Student: The target is the flagellar secretion chaperone FliS from Piscirickettsiaceae: MNPLMKQKFLSQYQQTSLETGLENASPHKLVSMLYDGALETMANAKGAIERKDYESKAHNLNRAILIIGTLRSGLDMENGGEVANNYAELYGYINQKLLHVSFKNDLEALADVMDLIRNLRDSWNLMPDNMKSATKDQLENLKKMKASRG

The starting minibinder is: HKTPEEIRRLERKQKKVVKIKEAFVKIFDGVEREYLRLLREAQKIAREDGGGIRRQAEELIAQLKEEIKELREKKKKYIKNMNNVYDALGR

Predicted starting complex, target first:
């Protein structure tokens, strides 16, 4: 269950995947992919700053900011309640820090943001999806067998 | 060094991380309660029946216990990761 993401956002992404022949992704998987993409672009930006390749830095940081903005815009503020608002504020903070990194070439701030995103991703990937339906089905079958015996 | 206003802004963000953590901990706890409910039902069947029904109930009990163990470990890792987010905001 992914109560934090707008159904309209997820439907639009899924429709684009069908139109391009790409495999559909679950709401949870879509968020995981966005986190992974953000971390990849930030790693590329880190290397670019170290090489003083400011064109590549700008490209990668702009992509990272877009990805974080996509996560933020996908939040269901009407049905997600306080939790969706809290995520939106964290994403806003992350983008403010990424703009600072772009302006100052601040590698320490970039490392801090990458650590933040990594922990958010890892936490997201640990969330329980649902109770395994096979286990529930097994119990219900046992109950049916018990009732038929007696 | 940070100004008092900057400190207050960071503390507000840290509080929002705590609220996110607490909300998702409740999700972990809800899933655990449902697993425990199913476990109690399977244990009752194993006590009250014999033969093949008992054996299947005992297999389900073992599976539920393993799933609860895995869920509890994931919850611990989740809390650790969100505490790391909290700490990172203080840097």
């Amino acid at each position: 269950m992914n109560p934090l993401m707008k159904q309209k956002f997820l439907s639009q992404y899924q429709q684009t995947s069908l139109e391009t022949g790409l495999e559909n992704a679950s709401p949870h998987k879509l968020v995981s992919m966005l986190y992974d993409g953000a971390l990849e672009t930030m790693a590329n930006a880190k290397g670019a700053i170290e090489r003083k390749d400011y064109e590549s830095k700008a490209h990668n940081l702009n992509r990272a900011i877009l990805i974080i903005g996509t996560l933020r815009s996908g939040l269901d503020m009407e049905n997600g309640g306080e939790v969706a608002n809290n995520y939106a504020e964290l994403y806003g903070y992350i983008n403010q820090k990424l703009l600072h990194v772009s302006f100052k070439n601040d590698l320490e701030a970039l490392a801090d943001v990458m650590d933040l995103i990594r922990n958010l991703r890892d936490s997201w990937n640990l969330m329980p999806d649902n109770m395994k339906s096979a286990t529930k089905d097994q119990l219900e079958n046992l109950k049916k067998m018990k009732a038929s015996r007696g | 060094h940070k100004t008092p206003e900057e400190i207050r802004r960071l503390e507000r963000k840290q509080k929002k991380v705590v609220k996110i953590k607490e909300a998702f901990v409740k999700i972990f706890d809800g899933v655990e309660r449902e697993y425990l409910r199913l476990l109690r039902e399977a244990q009752k069947i194993a006590r009250e029946d014999g033969g093949g029904i008992r054996r299947q109930a005992e297999e389900l009990i073992a599976q539920l216990k393993e799933e609860i163990k895995e869920l509890r470990e994931k919850k611990k890792k989740y809390i650790k990761n969100m505490n790391n987010v909290y700490d990172a905001l203080g840097r």

Where do they meet?

Tutor: Two binder helices lie across a mostly helical site, including the target's Y87, L90 and Y93, a loop around P128, and L139 and L142 beyond it. All structures and effects here come from a model: plausible predictions, but unverified by measurement.

Student: What about K16L with R91A? Binder K16 touches target N86 and salt-bridges E89, while R91 pairs with target D112 and D115.

Tutor: Predicted binding is far weaker, and the mutant cannot be placed reliably. Losing salt bridges on both helices may explain it, though neither swap is isolated.

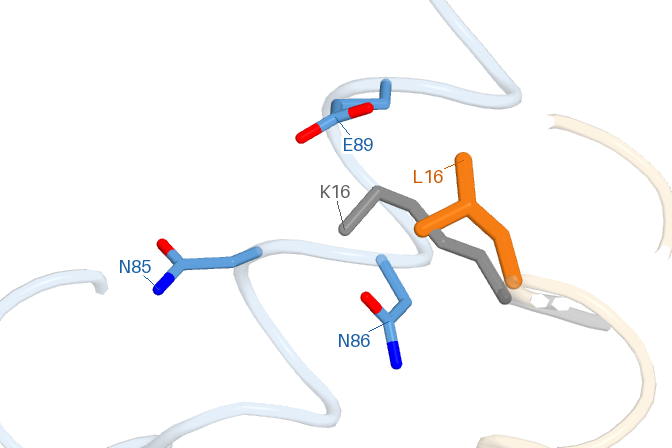
K16L, with the old side chain gray, the new one orange, and target N85, N86 and E89 blue. Throughout, dashed lines are the polar contacts of just the one model drawn; the text follows the consensus of the predictions, so the two can differ.

Student: And K13M, where the lysine rests against target Y93?

Tutor: That is expected to help, and the mutant becomes the current lead. Methionine reaches target E89 and L90 as well as Y93, so an uncharged chain probably suits this partly greasy patch.

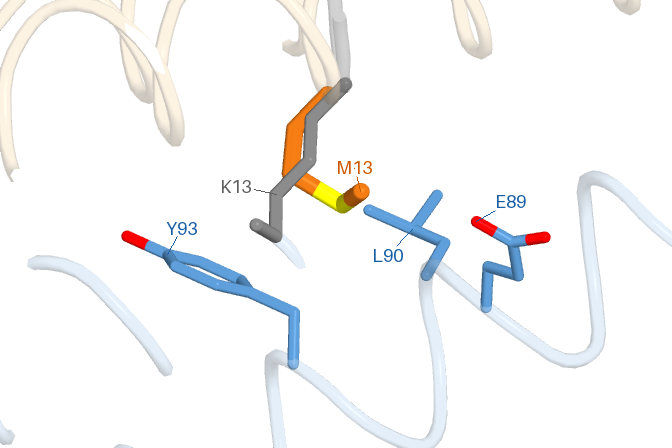
K13M beside target E89, L90 and Y93.

Student: Q63Y replaces a glutamine hydrogen-bonded to target T135. What follows?

Tutor: Predicted binding hardly changes, so the current lead stays. Tyrosine only grazes T135, and binder E67 also loses its hydrogen bond there, suggesting those bonds contribute little.

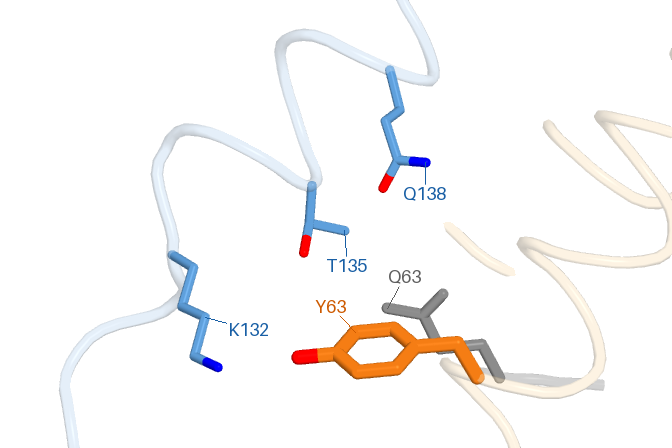
Q63Y near target K132, T135 and Q138.

Student: How about R9Q with D49S? R9 touches target Y93 and hydrogen-bonds to Q96; D49 salt-bridges target K146.

Tutor: The expected effect is neutral, and neither is kept. Glutamine retains the Q96 bond, while serine scarcely reaches K146. New contacts from binder I45 may compensate.

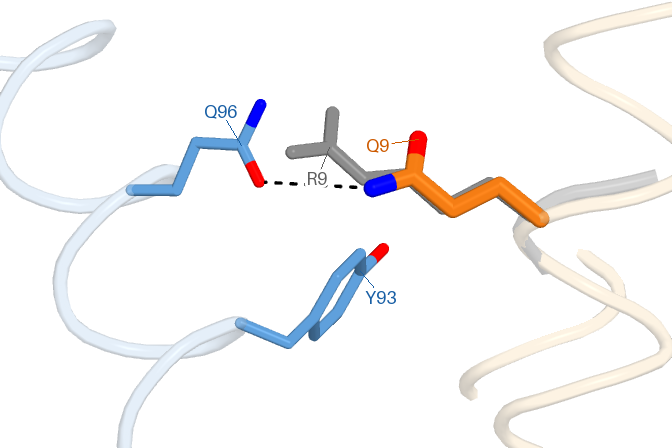
R9Q beside target Y93 and Q96.

Student: And K16N with F28M? K16 meets target N86 and E89, and F28 lies against target P128.

Tutor: Predicted binding is weaker, so both are dropped. Asparagine keeps N86 but trades the E89 salt bridge for a hydrogen bond; methionine touches target M127 and P128. Losing either the charge or the ring could be responsible.

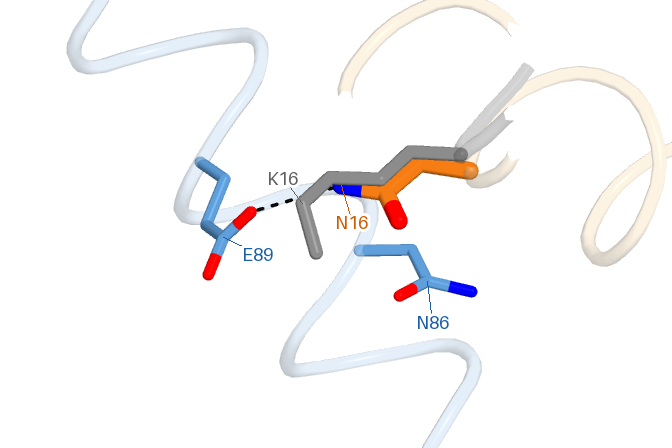
K16N beside target N86 and E89.

Student: What of R9E with L38M? R9 contacts target Y93 and Q96, and L38 touches target M131 and L139.

Tutor: Together they are expected to help, giving the new current lead. Glutamate keeps only Y93, methionine lies along target T135, K136 and L139, and binder R12 gains a salt bridge to target E89. Better packing or charge pairing could explain it; the credit cannot be divided.

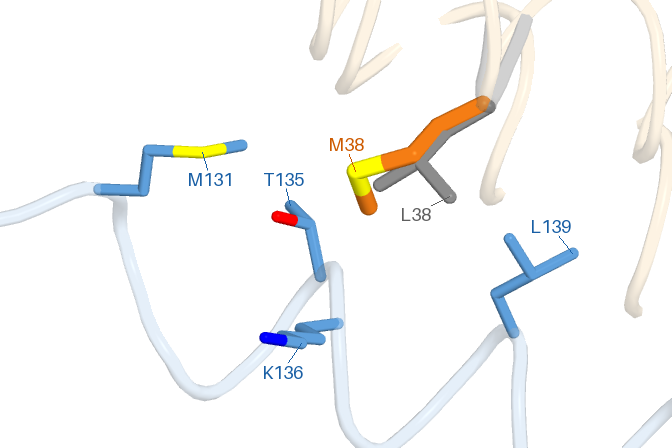
L38M among target M131, T135, K136 and L139.

Student: How do V17E and I20K fare? V17 touches target L90, and I20 sits against target N86 and Y87.

Tutor: They are expected to hurt greatly, and the current lead stands. Glutamate finds no lasting contact, lysine just brushes N86, and neighboring binder residues lose contacts. This largely nonpolar patch probably cannot repay the cost of stripping water from charges.

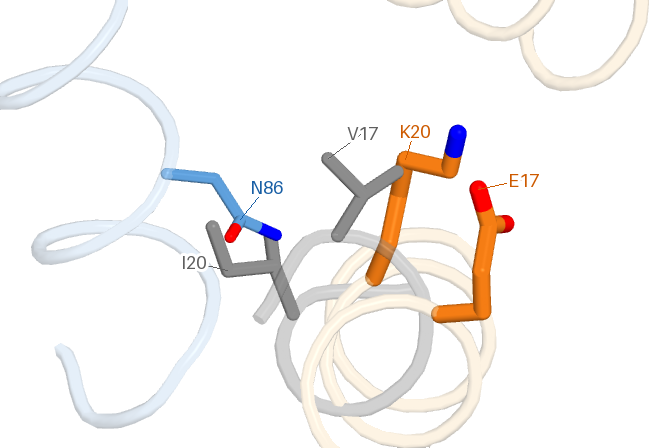
I20K and V17E near target N86, with the old binder laid onto the new pose.

Student: And M13I with A88T? M13 touches target E89, L90 and Y93; A88 touches target L116.

Tutor: Predicted binding is stronger, and both enter the current lead. Isoleucine keeps E89 and Y93, while threonine holds L116 and adds target D112, perhaps filling space that alanine leaves open.

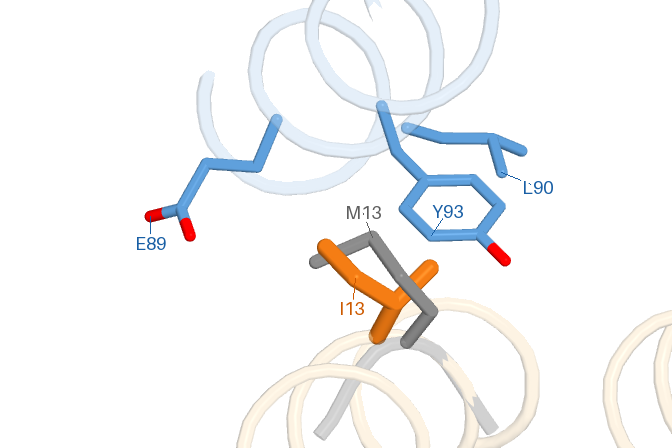
M13I beside target E89, L90 and Y93.

Student: What does I13M alone do, given isoleucine's contacts with target E89 and Y93?

Tutor: Predicted binding is about the same, so isoleucine stays. Methionine regains target L90 without evident benefit. Since the two seem interchangeable, A88T probably accounts for the preceding gain.

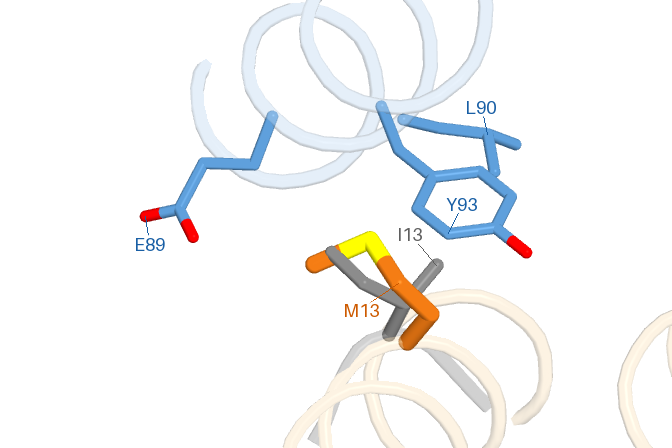
I13M beside target E89, L90 and Y93.

Student: How about L60E with Y78M? L60 meets target T135, Q138 and L139; Y78 meets target S123 and L126.

Tutor: Little difference is expected, and neither carries forward. Glutamate retains T135 and L139; methionine keeps both partners and adds a backbone hydrogen bond to S123. Their carbon chains may preserve enough packing.

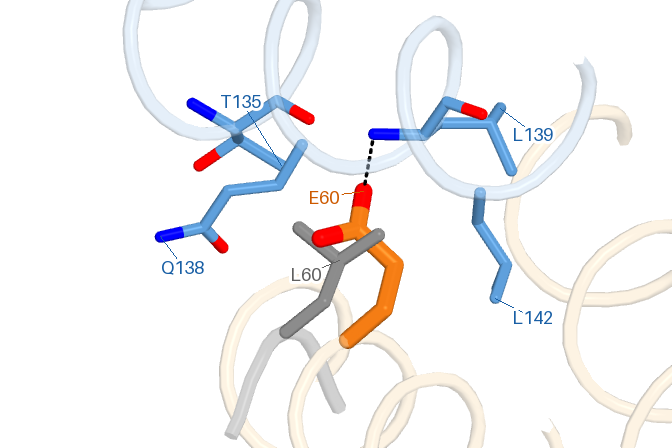
L60E among target T135, Q138, L139 and L142.

Student: And Q56W, where glutamine leans on target L142?

Tutor: Predicted binding holds level, leaving the current lead in place. Tryptophan still touches only L142, so its extra bulk apparently finds little to cover.

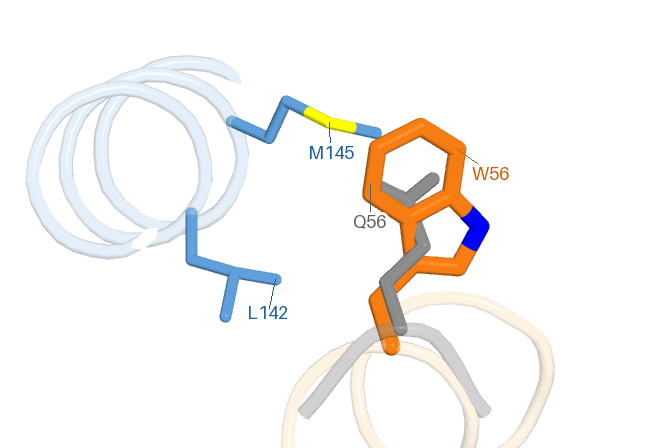
Q56W near target L142 and M145.

Student: What happens with I20W? The isoleucine contacts target N86 and Y87.

Tutor: This swap is expected to hurt and is not kept. Tryptophan hydrogen-bonds to Y87 and reaches target L90 and L120, but binder V17 loses L90. The large ring may crowd its neighbor out.

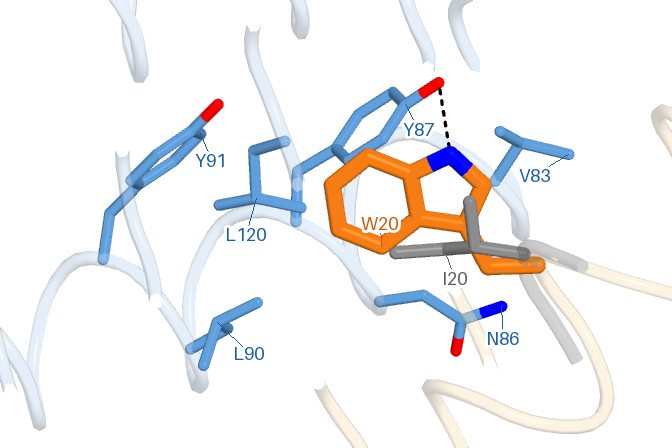
I20W among target V83, N86, Y87, L90, Y91 and L120.

Student: And F28V with I53Y? F28 touches target P128; I53 touches target M145 and R149.

Tutor: The mutant has weaker predicted binding and is set aside. Tyrosine adds target L142, but valine makes no stable contact, binder V31 loses P128, and binder D49 loses its bridge to target K146. Poorer coverage of the proline is a plausible cause, though tyrosine may contribute.

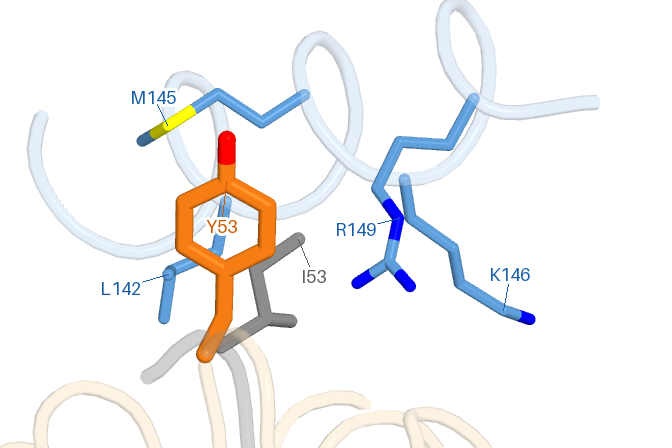
I53Y among target L142, M145, K146 and R149.

Student: What about V31K with E67Y? V31 rests on target P128, and E67 salt-bridges target K132.

Tutor: Predicted binding is essentially unchanged, so neither is adopted. Lysine still touches P128, and tyrosine lies against target K132 and T135, possibly offsetting the lost bridge.

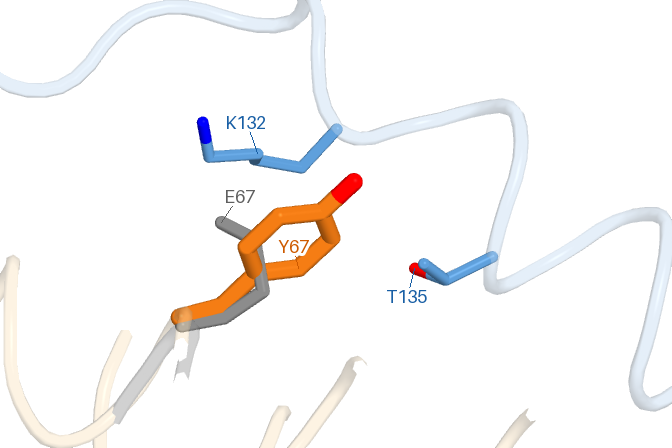
E67Y beside target K132 and T135.

Student: And V17W with I45L? V17 contacts target L90, and I45 contacts target L142.

Tutor: Predicted binding is much weaker, and both are discarded. Tryptophan meets target Y87, L90 and L120, and leucine adds target K146, yet binder D49 and E67 lose salt bridges. The ring may wedge the binder out of position, although leucine's share is unknown.

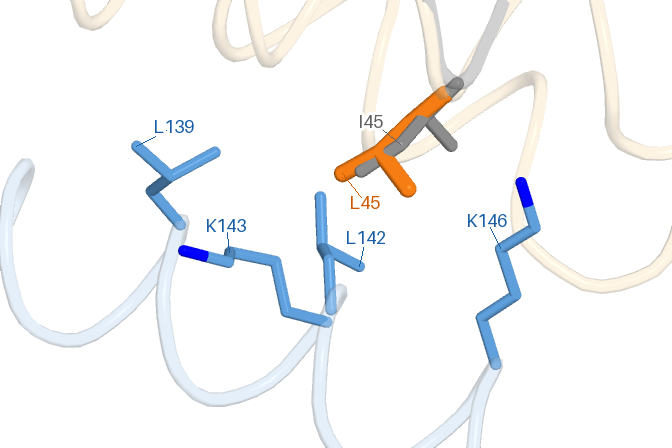
I45L among target L139, L142, K143 and K146.

Student: Which design comes out best overall?

Tutor: The one carrying R9E, K13I, L38M and A88T, whose predicted binding is far stronger than the start's: HKTPEEIRELERIQKKVVKIKEAFVKIFDGVEREYLRMLREAQKIAREDGGGIRRQAEELIAQLKEEIKELREKKKKYIKNMNNVYDTLGR

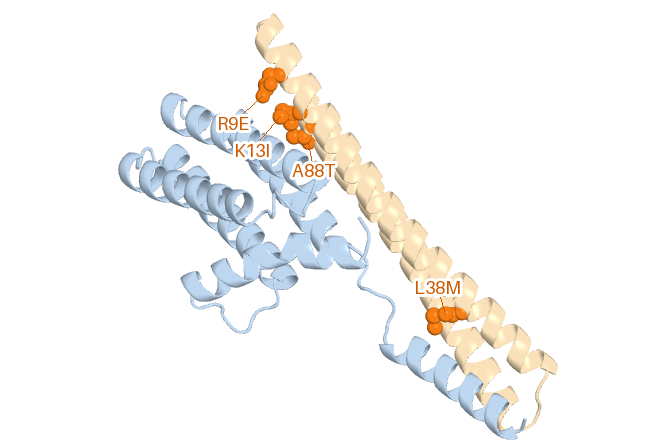
The final complex, with the target pale blue, the binder pale orange, and side chains that differ from the start as orange spheres.

Student: So what does this target want from a binder?

Tutor: The predictions favor moderately sized nonpolar side chains on the first helix: isoleucine or methionine at 13 against target Y93, V17 against target L90, and I20 against target Y87. They also favor keeping F28 over target P128, threonine at 88 beside target D112 and L116, and binder E9 and M38 as a pair. Positive charges at binder 16 and 91, facing target E89, D112 and D115, appear worth retaining, though that evidence comes from paired swaps.

Binder positions 56, 60, 63, 67 and 78 tolerate the swaps tried without predicted gain. The predictions argue against charges or tryptophan at 17 and 20, where fit seems to matter more than extra contact.